Client: What is the target?

Consultant: An ApaG domain-containing protein from Akkermansia, possibly just one domain of it.

Client: Here are the sequences.

Target: MVLPLLTSLEVRLTPRSLYLRNEKLERMIRDDGRIPMPYNVSIRNAGDGAVRIIGKKWTVRSHEDGTQVIEGDELFGSRPLLCQGQIFAFNGLQMLRLPARIQLTLLVRDEAGILYHTDPVSLKW

Starting minibinder: MDIIELTEDKEVVDPETGKKFTAYKLGVTDLDTGEFEADNIYVEDDEELAERIVEVLEEFRRRRR

Where is the site?

Consultant: The binder's first strand pairs with the target strand spanning N91 to M95, while its helix lies against target L25 and M28. These structures and binding effects, however plausible, are all computed rather than measured.

Client: Is a candidate with the binder swaps L31M and D46Y predicted to be better, worse or the same?

Consultant: Better, so both stay. M31, in a loop, keeps leucine's contact with target I70, adds V60 and forms a backbone hydrogen bond to Q68. Helix residue Y46 only grazes target L20.

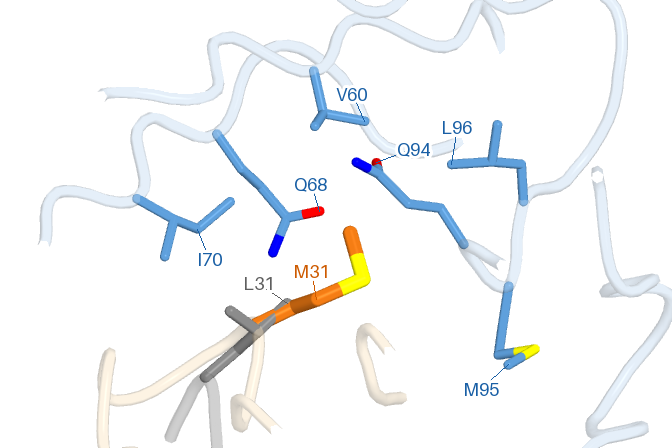
L31M near target V60, Q68 and I70, with old side chains gray, new ones orange and target residues blue. Dashes in these pictures mark polar contacts in a single prediction; a bond that most other predictions lack is treated as absent in the text.

Client: Do I4W and E51L strengthen the predicted hold?

Consultant: No, it gets far weaker, and the binder cannot be placed reliably. I4 pairs with target L93 and touches M95, so tryptophan may crowd the paired strands. E51 only brushed target N22.

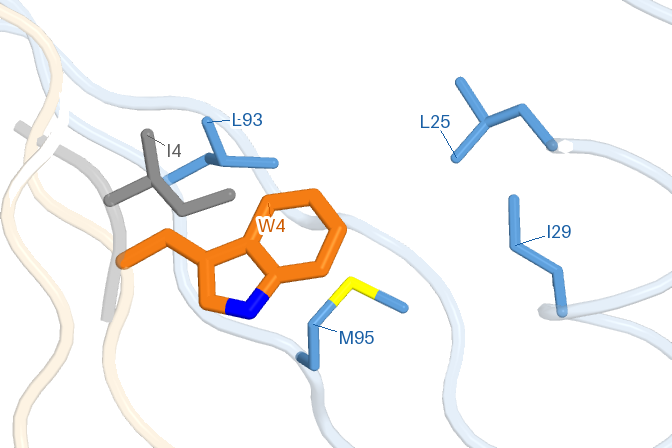
I4W near target L25, L93 and M95.

Client: Tell me plainly whether I4R with A38G is expected to help or harm.

Consultant: Harm, greatly, again with no dependable placement. Arginine brings charge to a greasy spot, and glycine removes the third-strand side chain that touched target F76. Either could matter.

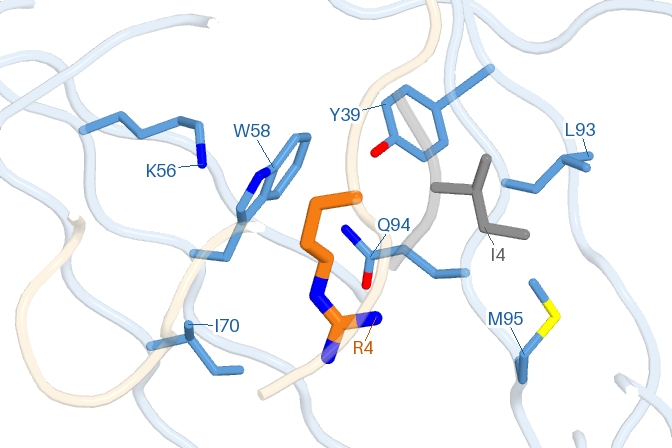
I4R overlaid on the earlier design's pose, near target L93 and M95.

Client: Is predicted binding lost with L26F and M31I?

Consultant: Yes, it declines sharply, and the arrangement is uncertain. L26, in the second strand, hardly reached target F76. Branched isoleucine may fit poorly where M31 met target V60 and I70.

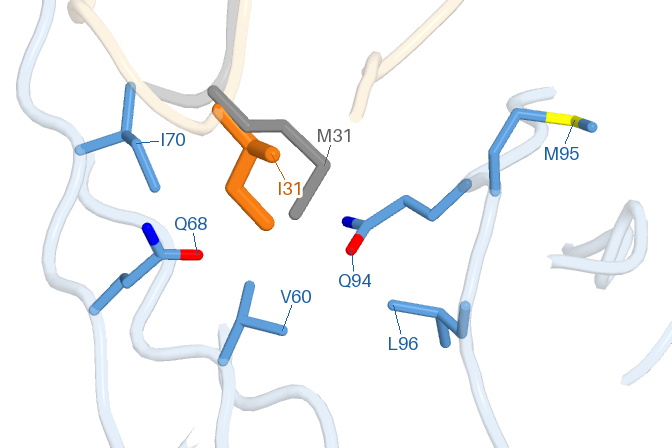
M31I near target V60, Q68 and I70.

Client: True or false: L6Q with L49F would outperform the best design so far.

Consultant: False, it is predicted to underperform badly. Q6 keeps the backbone bond to target N91, but helix residue F49 mostly loses leucine's contact with target L20. Binder T7 also loses its bond to target A89.

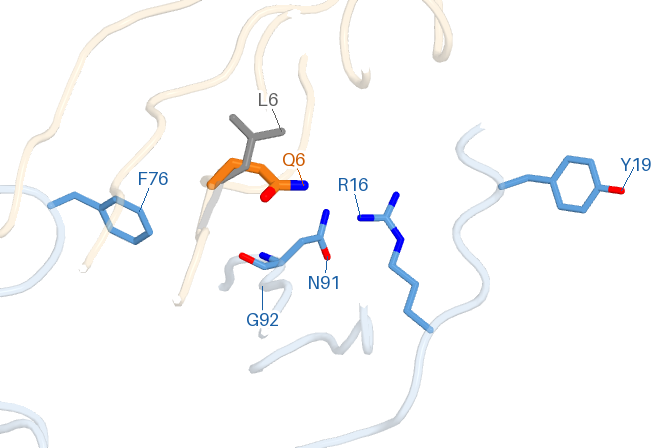
L6Q near target N91 and G92.

Client: Are L6Y and T7K predicted to be better, worse or the same?

Consultant: Better, and both carry forward. Y6 lies against target N91 while preserving strand pairing. K7 gives up target F90 but keeps F76 and the hydrogen bond to A89's backbone. The gain comes despite binder E5 losing its bond to target Y39.

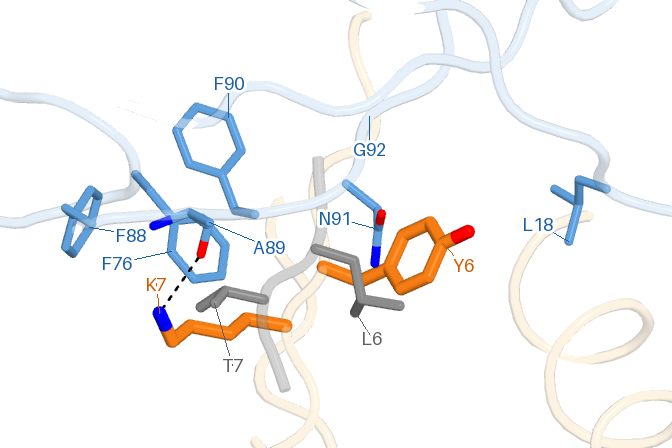
L6Y and T7K near target F76, A89 and N91.

Client: Do I3Q and V54A strengthen modelled binding?

Consultant: No, it stays roughly where it was, so neither is kept. Q3 adds a hydrogen bond to target Y39, while the smaller A54 loosens the helix's contact with target N22 and L25. The effects may cancel.

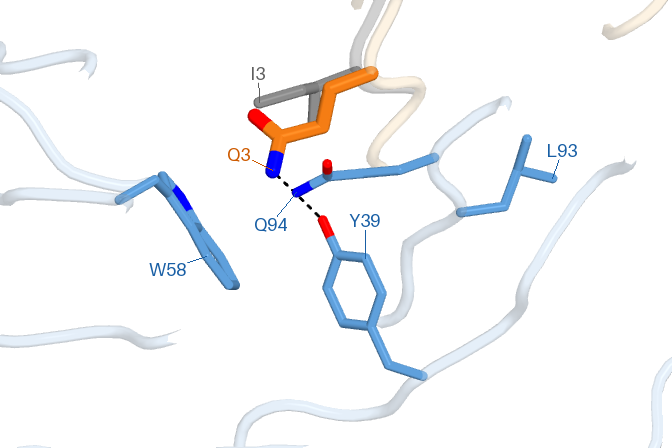
I3Q near target Y39, W58 and Q94.

Client: Do Y6F and K7M help or harm the prediction?

Consultant: They harm it greatly. F6 keeps tyrosine's contacts. M7 touches more of the target's aromatic patch, F76, F88 and F90, but loses the bond to A89, which may matter more.

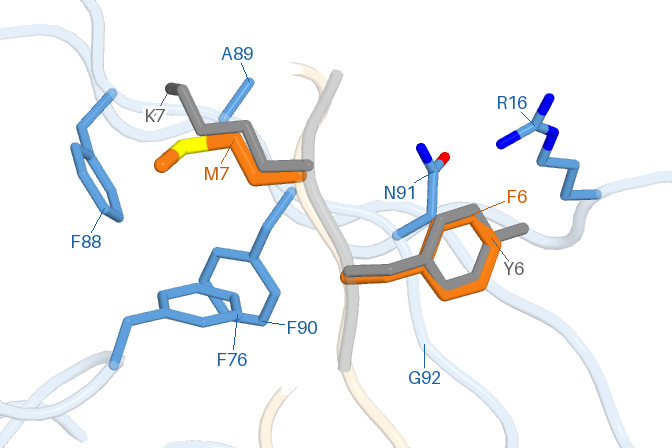
Y6F and K7M near target F88, A89, F90 and N91.

Client: Is binding expected to be lost with D32S, F36H and Y46F?

Consultant: Yes, it declines. H36 abandons phenylalanine's contacts with target F76 and G77, and S32 loses a faint touch on Q68. F46 keeps target L18 but lacks the hydroxyl for bonding to Y19's backbone.

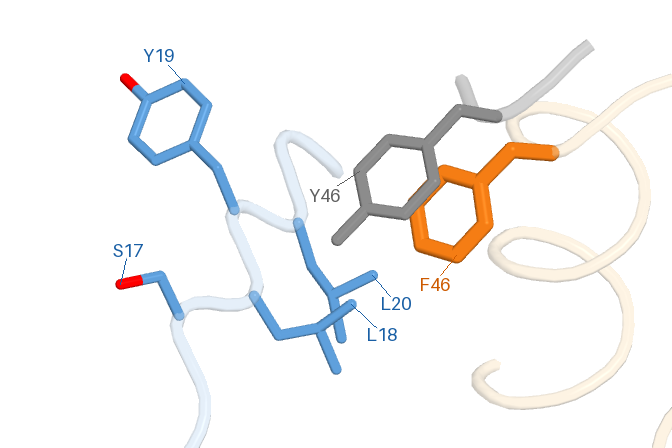
Y46F near target L18 and Y19.

Client: True or false: Y46F with E58Y would beat the best design so far.

Consultant: False, they are predicted to tie, so neither stays. F46 again loses target Y19. On the helix, Y58 trades a salt bridge with target K24 for contact with M28. Both polar links seem dispensable here, unless the new contact compensates.

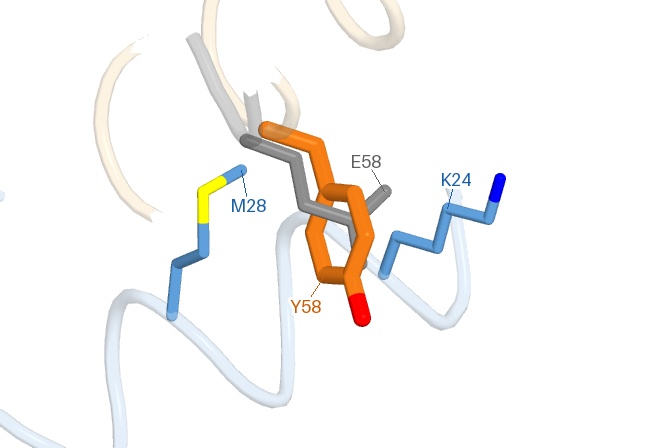
E58Y near target K24 and M28.

Client: Are Y6W, G27I and E55D predicted to be better, worse or the same?

Consultant: Better, and all are kept. W6's broad ring reaches beyond target N91 to L18, G92 and L93. I27 rests against target F76, which glycine scarcely reached, and D55 gains a salt bridge with K24. The credit cannot be divided.

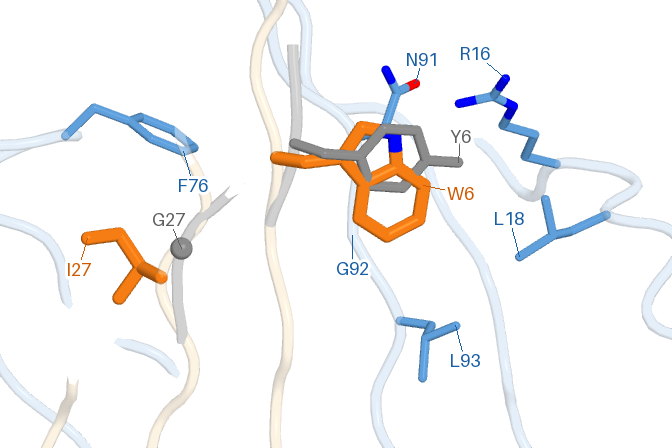
Y6W and G27I near target L18, F76, N91 and L93.

Client: Do E51K, L57K and R65F strengthen the predicted hold?

Consultant: No, it gets much weaker. K57 puts charge against the target's greasy M28 and M95, near the similarly charged R30, which probably costs. K51 meets target K24, also positive. Position 65 makes no lasting contact either way.

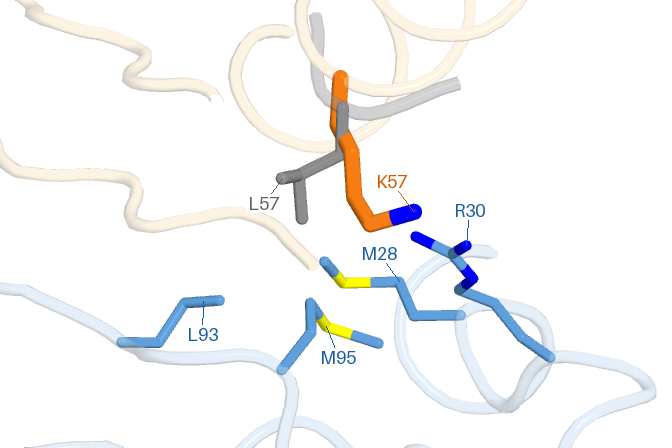
L57K near target M28, R30 and M95.

Client: Plainly, are I27A and E58K expected to help or harm?

Consultant: Harm, severely. A27 still touches target F76. K58 replaces the salt bridge to target K24 with a nearby like charge, so repulsion is a plausible cause.

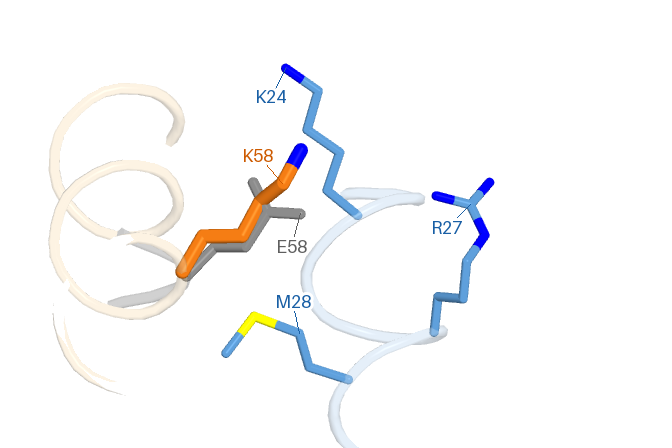
E58K near target K24, R27 and M28.

Client: Is modelled binding lost with I4R, K7N and E58D?

Consultant: Yes, it falls steeply. R4 still pairs with target L93, and N7 still bonds to A89. However, the shorter D58 loses the bridge to target K24, binder D2 unpairs from target M95, and binder E5 loses its bonds to target Y39 and K56.

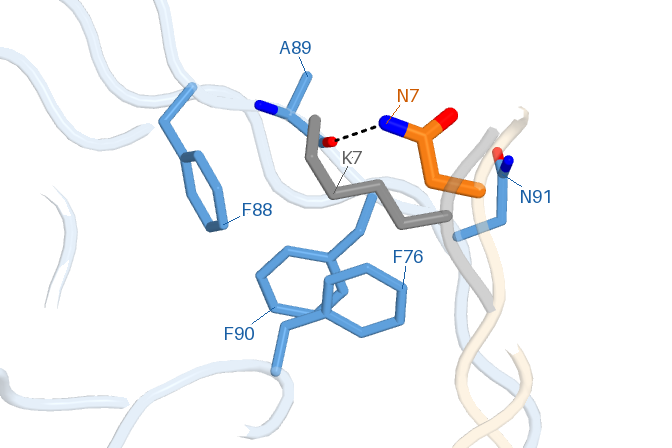
K7N near target F76, A89 and F90.

Client: True or false: M1Y with M31I would outperform the best design so far.

Consultant: False, it is predicted to do far worse. At the binder's tip, Y1 trades target D65 and Q68 for V60 and L96. I31 keeps methionine's partners, and binder D32 loses a bond to target Q68. These shifts don't readily explain so large a drop.

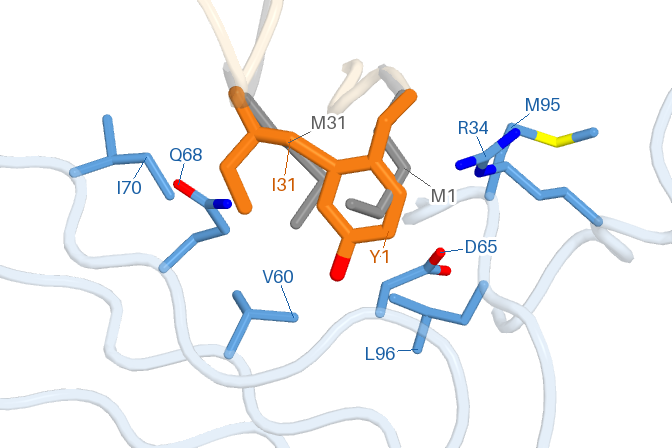
M1Y and M31I near target V60, Q68, I70 and L96.

Client: Are V54A and L57F predicted to be better, worse or the same?

Consultant: Worse. Valine touched target L20, N22, K24 and L25, whereas alanine keeps only L25. F57 gains contact with target L25, M28 and M95, but that apparently fails to compensate.

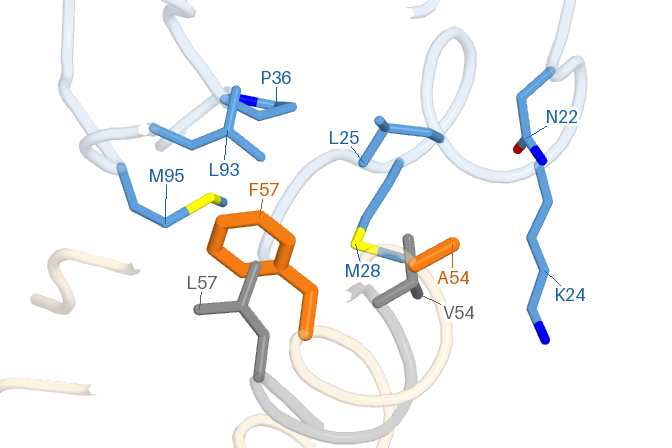
V54A and L57F near target L25, M28 and M95.

Client: Do E5M and E58K strengthen predicted binding?

Consultant: No, it weakens greatly. M5 keeps target F76 and F90 but loses glutamate's hydrogen bonds to Y39 and W58 and its bridge to K56. Target K24 loses its bridges to binder positions 55 and 58.

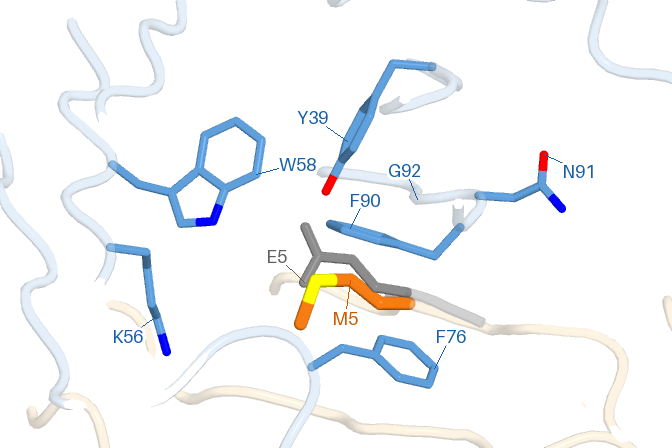
E5M near target Y39, K56 and W58.

Client: Do I3Q and E5N help or harm the prediction?

Consultant: They help, and both stay. Q3 exchanges contacts with target W58, I70 and Q94 for a hydrogen bond to Y39. N5 also bonds to Y39 and keeps F76 and F90, while giving up the W58 bond and K56 bridge. Neutral amides seem to suit this spot.

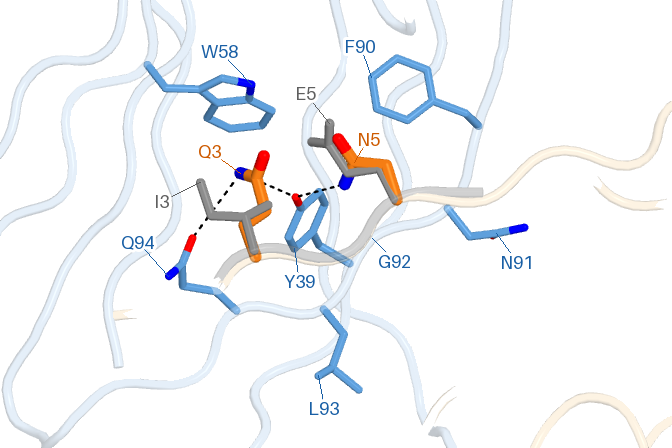
E5N and I3Q near target Y39, W58 and F90.

Client: Is binding expected to be lost with D2N, N5V and L57Y?

Consultant: Yes, by a wide margin. V5 cannot hydrogen-bond to target Y39, and N2 loses backbone pairing with M95. Y57 adds contact with target M28, evidently without rescuing the candidate.

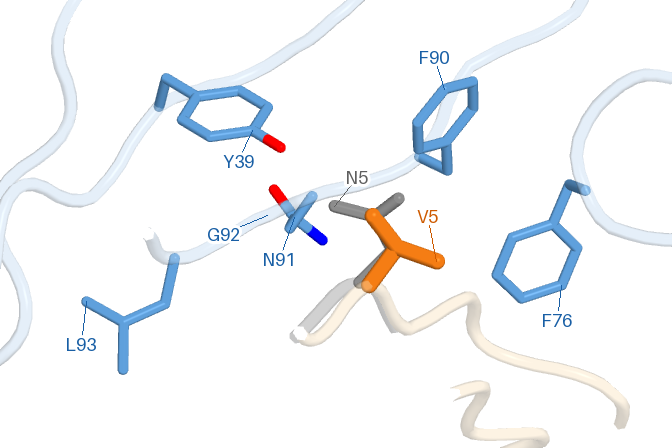
N5V near target Y39, F76 and F90.

Client: Which design comes out best overall?

Consultant: The one carrying I3Q, E5N, L6W, T7K, G27I, L31M, D46Y and E55D. It is predicted to bind far better than the start, with a confidently modelled interface.

Final sequence: MDQINWKEDKEVVDPETGKKFTAYKLIVTDMDTGEFEADNIYVEDYEELAERIVDVLEEFRRRRR

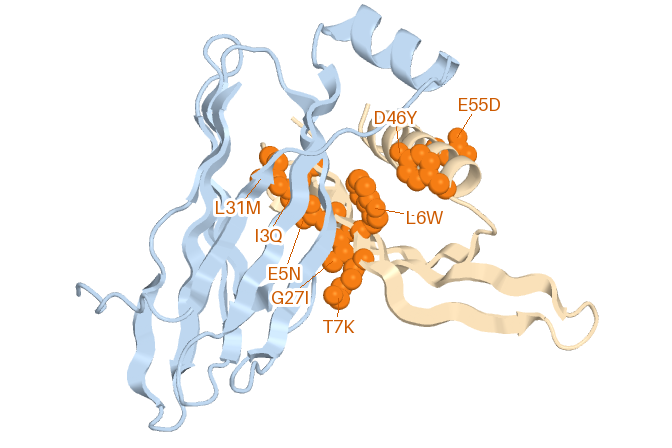
The final complex, with the target pale blue, the binder pale orange and changed side chains as orange spheres.

Client: What does this target want from a binder?

Consultant: The predictions favor a first strand paired through D2, I4 and W6 with target M95, L93 and N91. Along it, they favor a compact hydrophobic residue at 4, a large aromatic at 6, amides at 3 and 5 facing target Y39, and K7 bonded to target A89.

Nearby, they favor I27 against target F76 and flexible M31 against I70. On the helix, they favor Y46 by target L18, modest hydrophobic residues at 54 and 57, an acid near target K24, and R61 bridging target D31 and D32.

They disfavor tryptophan or arginine at 4, nonpolar residues at 5, isoleucine at 31, and lysine at 57 or 58. Every swap came with others, so these preferences remain inferences.